A tyrosine on a short helix marks this site on a Rieske domain-containing protein, with a leucine beside it and strands and loops around it. The binder is a helical minibinder of 63 residues.

Target: MTERWIKVAEMDGLPPGSMKRFEFQQHQYLIVNVDGKIYAVDDQCTHEDVSLYLGCIDDHNIKCSLHGSRFCLKTGRPLEEPADEPIGTYPVKIDDNQILIQPKF

Starting binder: QRRRERIARRIARLNREERRQFAQFLAHIRRRAPFLSPDEIEDIILEFLEHLERRRERRARRQ

The two are predicted to dock like this:
């Protein structure tokens, strides 16, 4: 079995408190740095069809810009209604200055 | 500068609900501004305006 790791960003280009979009095979990912911890999640809000990149970081959660729905960056689970579907989360590893993720199957 | 003028005109056309949503969106972006260039901020604003306009269009078709 071969697990694919793809480079999505560099640590120098993603300081704490920032986030970056990355597209791979027509799927949009959001890479988020919270105090040095790197998360990789789906960029599409499951409640609305808006990019989560347009929102903001709230502790270890991502907050949607349109209705304020929050998703846990660790689990993808929504914290409040009206969102009821989790966003996808993806394995992350840091290899030197490179941020790598395992993309959606 | 042409982008900023187009942005301003599109903001002026927002309805009351959209203006409230845009204000909340700006509050989120203001917190991110130290991490973004002016061009990136404009790109984000344009994308959010596009979303609001598409949402309005979808709602008009259903009526």
């Amino acid at each position: 079995m071969t697990e694919r790791w793809i480079k999505v960003a560099e640590m120098d280009g993603l300081p704490p408190g920032s986030m970056k979009r990355f597209e791979f095979q027509q799927h949009q990912y959001l890479i988020v740095n919270v105090d040095g911890k790197i998360y990789a999640v789906d960029d599409q809000c499951t409640h609305e069809d808006v990019s989560l990149y347009l929102g903001c970081i709230d502790d270890h959660n991502i907050k949607c810009s349109l209705h304020g729905s929050r998703f846990c960056l660790k689990t993808g689970r929504p914290l409040e209604e009206p969102a009821d579907e989790p966003i996808g989360t993806y394995p992350v590893k840091i290899d030197d200055n490179q941020i790598l993720i395992q993309p959606k199957f | 500068q042409r982008r900023r003028e187009r942005i301003a005109r599109r903001i002026a056309r927002l309805n009351r609900e959209e203006r409230r949503q845009f204000a909340q969106f700006l509050a989120h972006i203001r917190r991110r501004a130290p991490f973004l260039s002016p061009d990136e901020i404009e790109d984000i604003i344009l994308e959010f305006l596009e979303h609001l306009e598409r949402r309005r269009e979808r709602r008009a078709r259903r009526q």

All structures and binding outcomes here are computational estimates, untested by experiment. Each step is compared with the parent, the best design up to that point.

## Step 1: R32D/F48I

On the binder's second helix, R32 lies against target M19 and Y53 and hydrogen-bonds to the backbone of Y53 and G55. On the third, F48 covers target L54, S65 and L66. Swapping both is predicted to diminish binding sharply, and no reliable pose emerges. Aspartate lacks arginine's reach and hydrogen-bond donors, a plausible cause, though the smaller isoleucine may contribute.

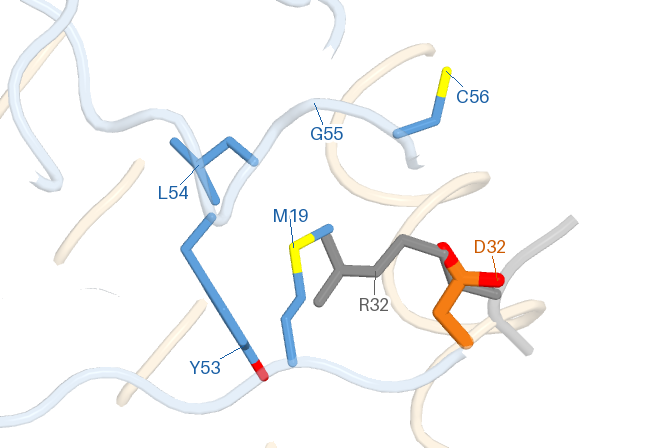
R32D near target M19, Y53 and G55, with the old side chain gray, the new one orange and target residues blue. Each close-up shows one of several predicted models, with close polar atoms joined by dashes; the text goes by what most predictions agree on, which may be fewer bonds.

## Step 2: H51V

Binder H51, on the third helix, touches target D49, V50 and L66. With valine, predicted affinity rises greatly, and this becomes the parent. V51 touches only V50, while binder F25 gains contact with target S65 and binder H28 hydrogen-bonds to it. A compact nonpolar side chain probably suits V50 and lets the helices seat better.

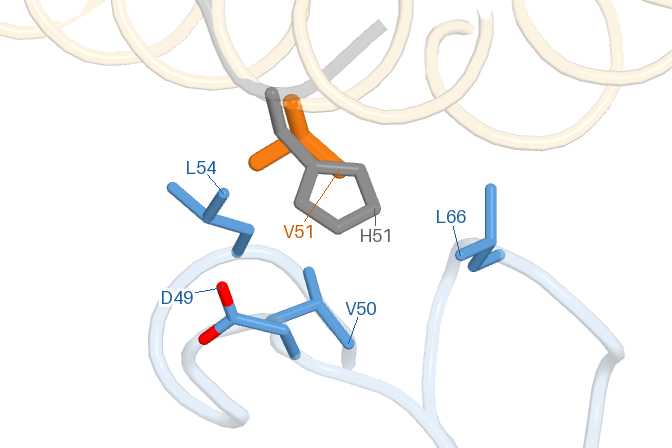
H51V beside target D49, V50 and L66.

## Step 3: Q21I/H28D

Both positions are on the binder's second helix: Q21 meets target L66, and H28 meets target C56, K63 and S65. The pair is predicted to be helpful and is carried forward. I21 offers L66 a nonpolar partner, while D28 gives up S65 but forms a salt bridge with K63. Either could account for the gain, which comes even as binder R55 loses its links to target E48 and H67.

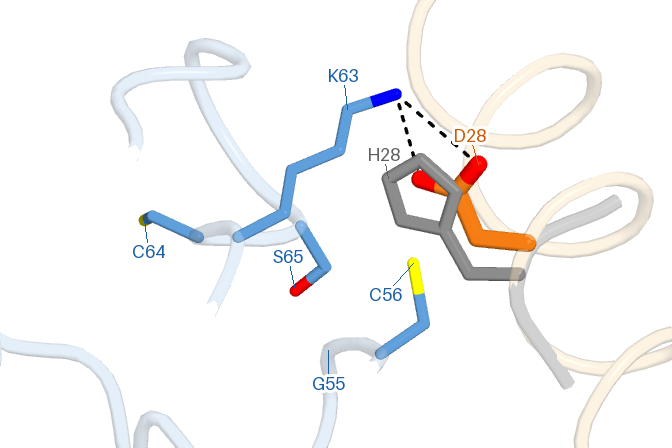
H28D near target C56, K63 and S65.

## Step 4: I29V/L36R

Binder I29, on the second helix, grazes target L54 and G55, and L36, in the following loop, grazes target Y53. The variant underperforms in silico. V29 has no lasting contact, and R36 only brushes M19 and Y53. Binder R32 no longer rests against Y53, and D28 sits less snugly against target K63, so the original residues may support their interface neighbors.

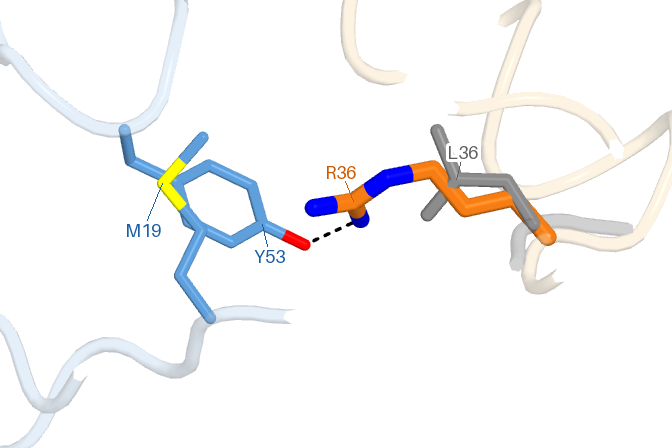
L36R beside target M19 and Y53.

## Step 5: Q24K/R32K

Binder Q24, on the second helix, brushes target K63, while R32 spans target M19, Y53 and C56 and makes its two backbone links. This design is expected to be a weaker binder. K24 has no stable partner, and K32 keeps only the bond to the Y53 backbone. Lysine probably cannot replace arginine's broad, flat tip, although a positive charge near K63 could also hurt.

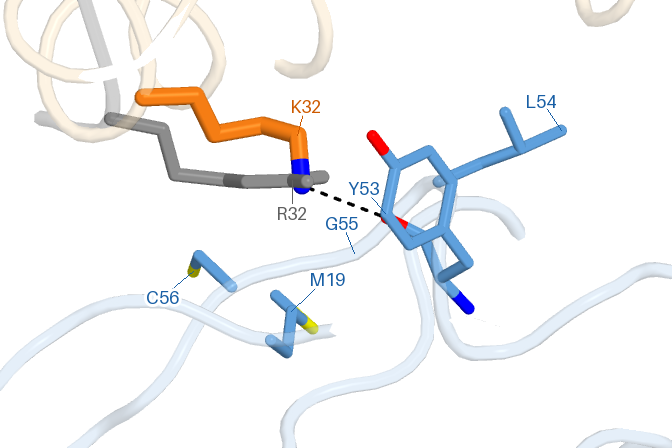
R32K among target M19, Y53, G55 and C56.

## Step 6: F35I

Near the end of the binder's second helix, F35 rests on target G17 and S18. Isoleucine is predicted to be harmless but brings no gain, so the parent stays. I35 covers the same two residues, suggesting that this strand needs no aromatic partner.

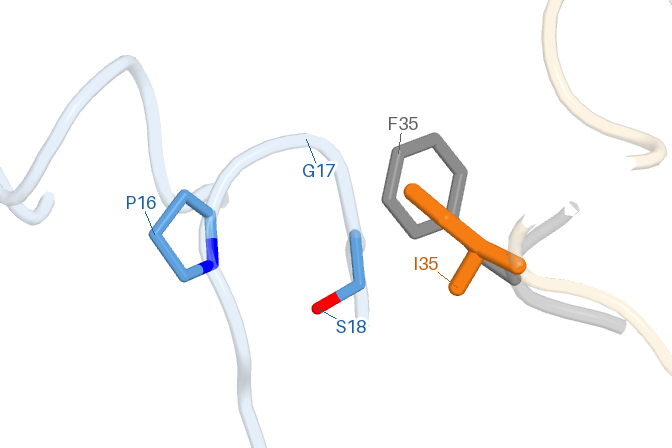
F35I beside target P16, G17 and S18.

## Step 7: R32K/F48L

Binder R32 holds the target surface around Y53, and binder F48 spans target L54, S65 and L66. With both swaps, predicted affinity falls. K32 retains both backbone links but loses the side-chain packing, and L48 touches only L54. Both lysine variants lose that packing, which hints that hydrogen bonds alone are insufficient at 32, though neither tests the swap by itself.

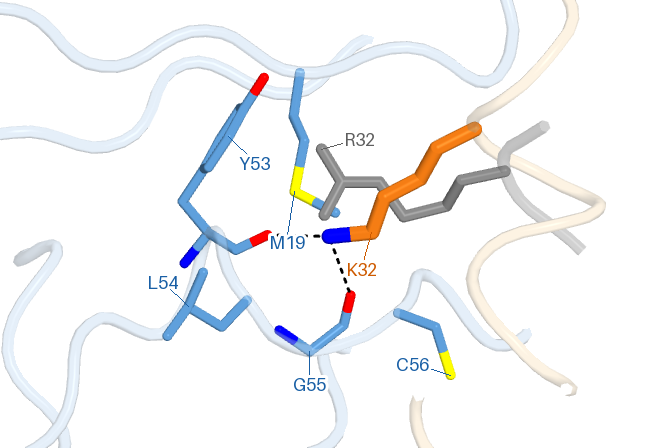
R32K near target M19, Y53, G55 and C56.

## Step 8: Q24R/E47F

Binder Q24 skims target K63. On the third helix, binder E47 forms a salt bridge with target R21 and leans on target L54. The swaps are predicted to be very harmful. R24 only grazes L66, while F47 contacts target R21, S51 and L54. That packing probably cannot repay the lost charge pairing, though R24 may share the blame.

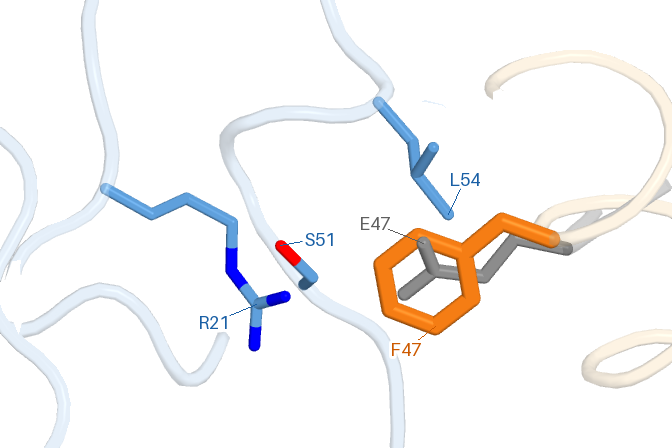
E47F beside target R21, S51 and L54.

## Step 9: F35L/E47R

Binder F35 covers target G17 and S18, and binder E47 pairs with target R21. The combination is predicted to diminish binding. L35 preserves its contacts, and R47 still reaches L54 but puts a positive charge next to R21. Since isoleucine was tolerated at 35, the charge reversal is the likelier cause.

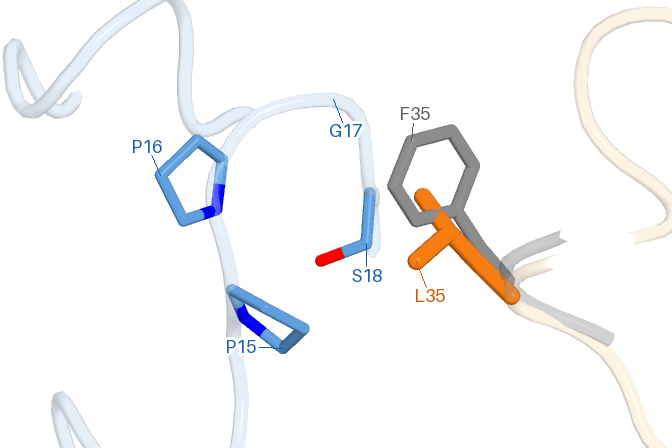
F35L near target P15, P16, G17 and S18.

## Step 10: R31K/I44A

Binder R31, on the second helix, skims target C56 and I57, while I44, on the third, sits against target Y53 and L54. Predicted affinity holds about level, and the parent is kept. A44 merely brushes L54, but K31 settles against C56 and binder D28 gains a hydrogen bond to target S65. Either I44 matters little or these gains offset its loss.

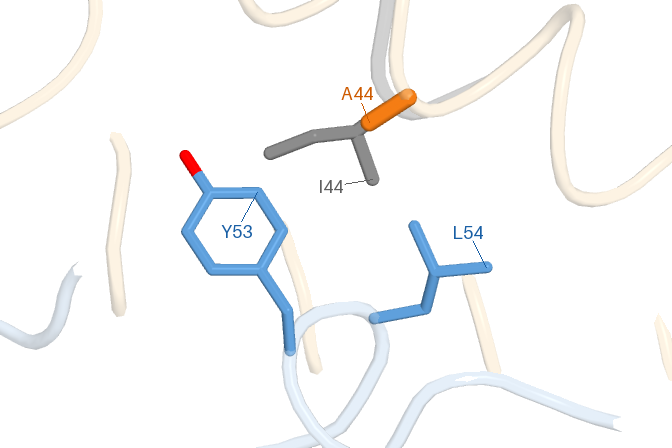
I44A beside target Y53 and L54.

## Step 11: D28L/F35W

Binder D28 touches target C56 and pairs with K63, while binder F35 lies over target G17 and S18. The result is expected to be a much weaker binder, and the model cannot place it with confidence. Leucine cannot form the salt bridge, and tryptophan may be too large for the strand surface. The two effects cannot be separated.

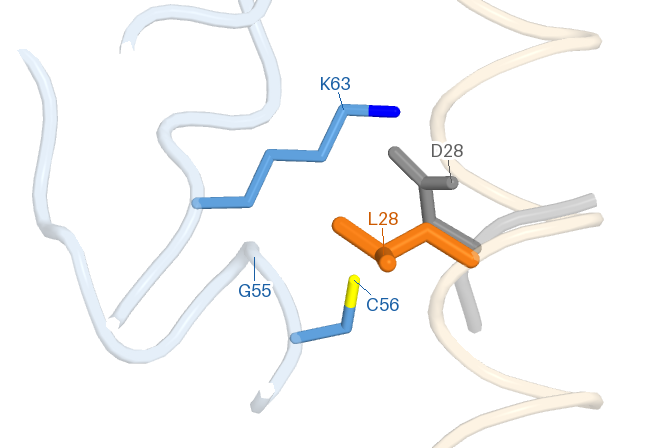
D28L near target G55, C56 and K63, with the variant overlaid on the parent's pose.

## Step 12: E47W

Binder E47 bridges to target R21 and contacts target L54. Tryptophan badly underperforms in silico, leaving no dependable pose. This single swap shows that position 47 is sensitive. Bulk may contribute, but the feature shared by all three replacements here is loss of the negative charge facing R21.

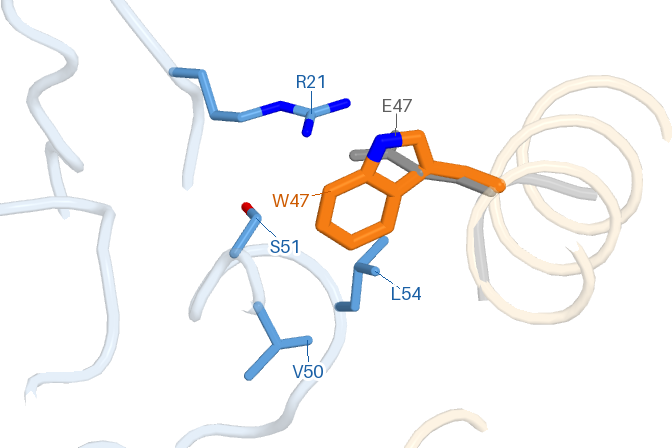
E47W near target R21, V50, S51 and L54, with the variant overlaid on the parent's pose.

## Step 13: R31T/F48Q

Binder R31 makes glancing contact with target C56 and I57, and binder F48 covers target L54, S65 and L66. Together the swaps are predicted to boost binding, giving a new parent. T31 only skims C56, while Q48 hydrogen-bonds to both the backbone and side chain of S65. Binder R32 adds a hydrogen bond to Y53, and binder R55 regains its salt bridge with target E48. Glutamine plausibly satisfies polar groups that phenylalanine only covered, though T31 may also help.

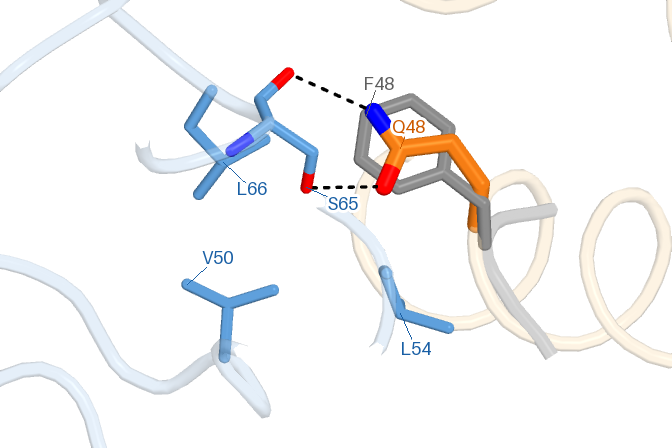
F48Q among target V50, L54, S65 and L66.

## Step 14: R16E/F35N

Binder R16, on the second helix, has no consistent target contact, while F35 now lies along target P15 through S18. The pair is predicted to be neutral and is not kept. E16 also stays clear, and N35 touches S18 and hydrogen-bonds to the backbone of P16 and G17. These bonds may compensate for the ring's lost packing.

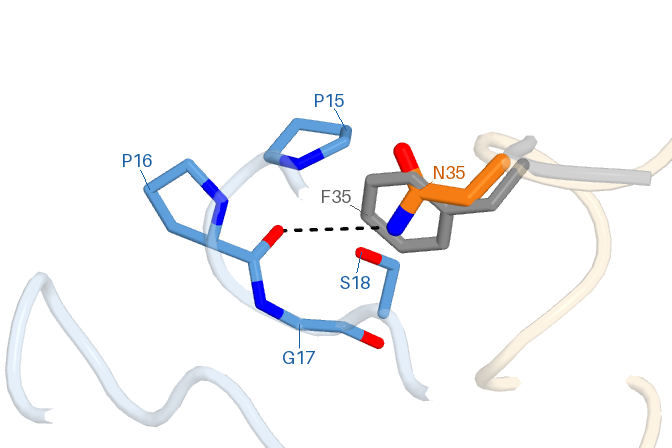
F35N beside target P15, P16, G17 and S18.

## Step 15: I11V/R61A

Neither binder I11, on the first helix, nor R61, at the end of the third, has lasting contact with the target. Predicted affinity is essentially unchanged, and the parent stands. The new residues also lack target partners, which likely explains the indifference.

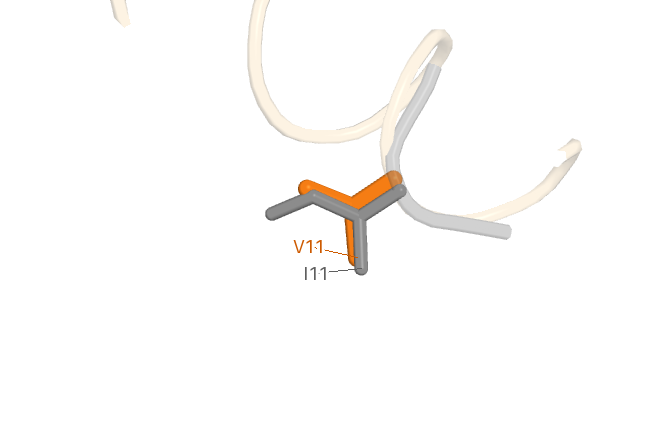
I11V, with no target residue near enough to show.

## Step 16: R58M

Binder R58, late in the third helix, forms a salt bridge with target D49. Methionine performs about as well as the parent in silico and is not adopted. M58 makes no stable contact, so this bridge appears dispensable, perhaps because water competes for charges at the interface's edge.

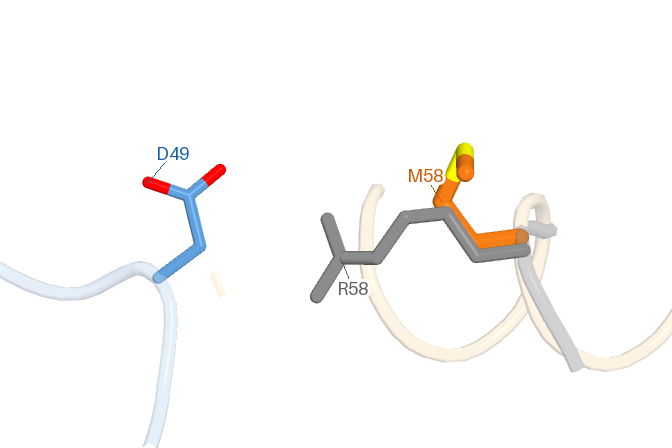
R58M near target D49.

## What the predictions favor

The best design comes from step 13. It carries Q21I/H28D/R31T/F48Q/H51V, has a confidently modelled interface and is expected to be a much stronger binder than the start.

Final binder: QRRRERIARRIARLNREERRIFAQFLADIRTRAPFLSPDEIEDIILEQLEVLERRRERRARRQ

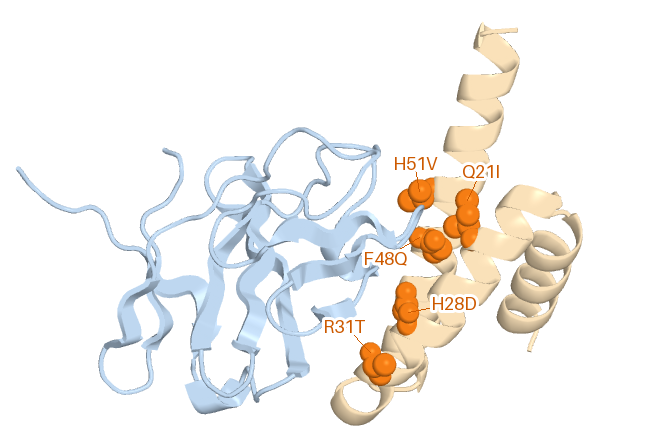
The final complex, with the target pale blue, the binder pale orange and side chains that differ from the start as orange spheres.

The predictions favor a compact nonpolar residue at binder 51 against target V50, the clearest single gain, and an acid at binder 47 facing target R21. Evidence from paired swaps supports arginine at binder 32 beside target Y53, aspartate at 28 for target K63, glutamine at 48 for target S65, and isoleucine at 21 against target L66.

Binder 35 accepts isoleucine and, in a pair, asparagine. Positions 31 and 44 appear flexible, as do 11, 16, 58 and 61. The predictions argue against aromatic or positive residues at 47 and, less directly, against shortening R32, combining D28L with F35W, or disturbing I29 and L36 together.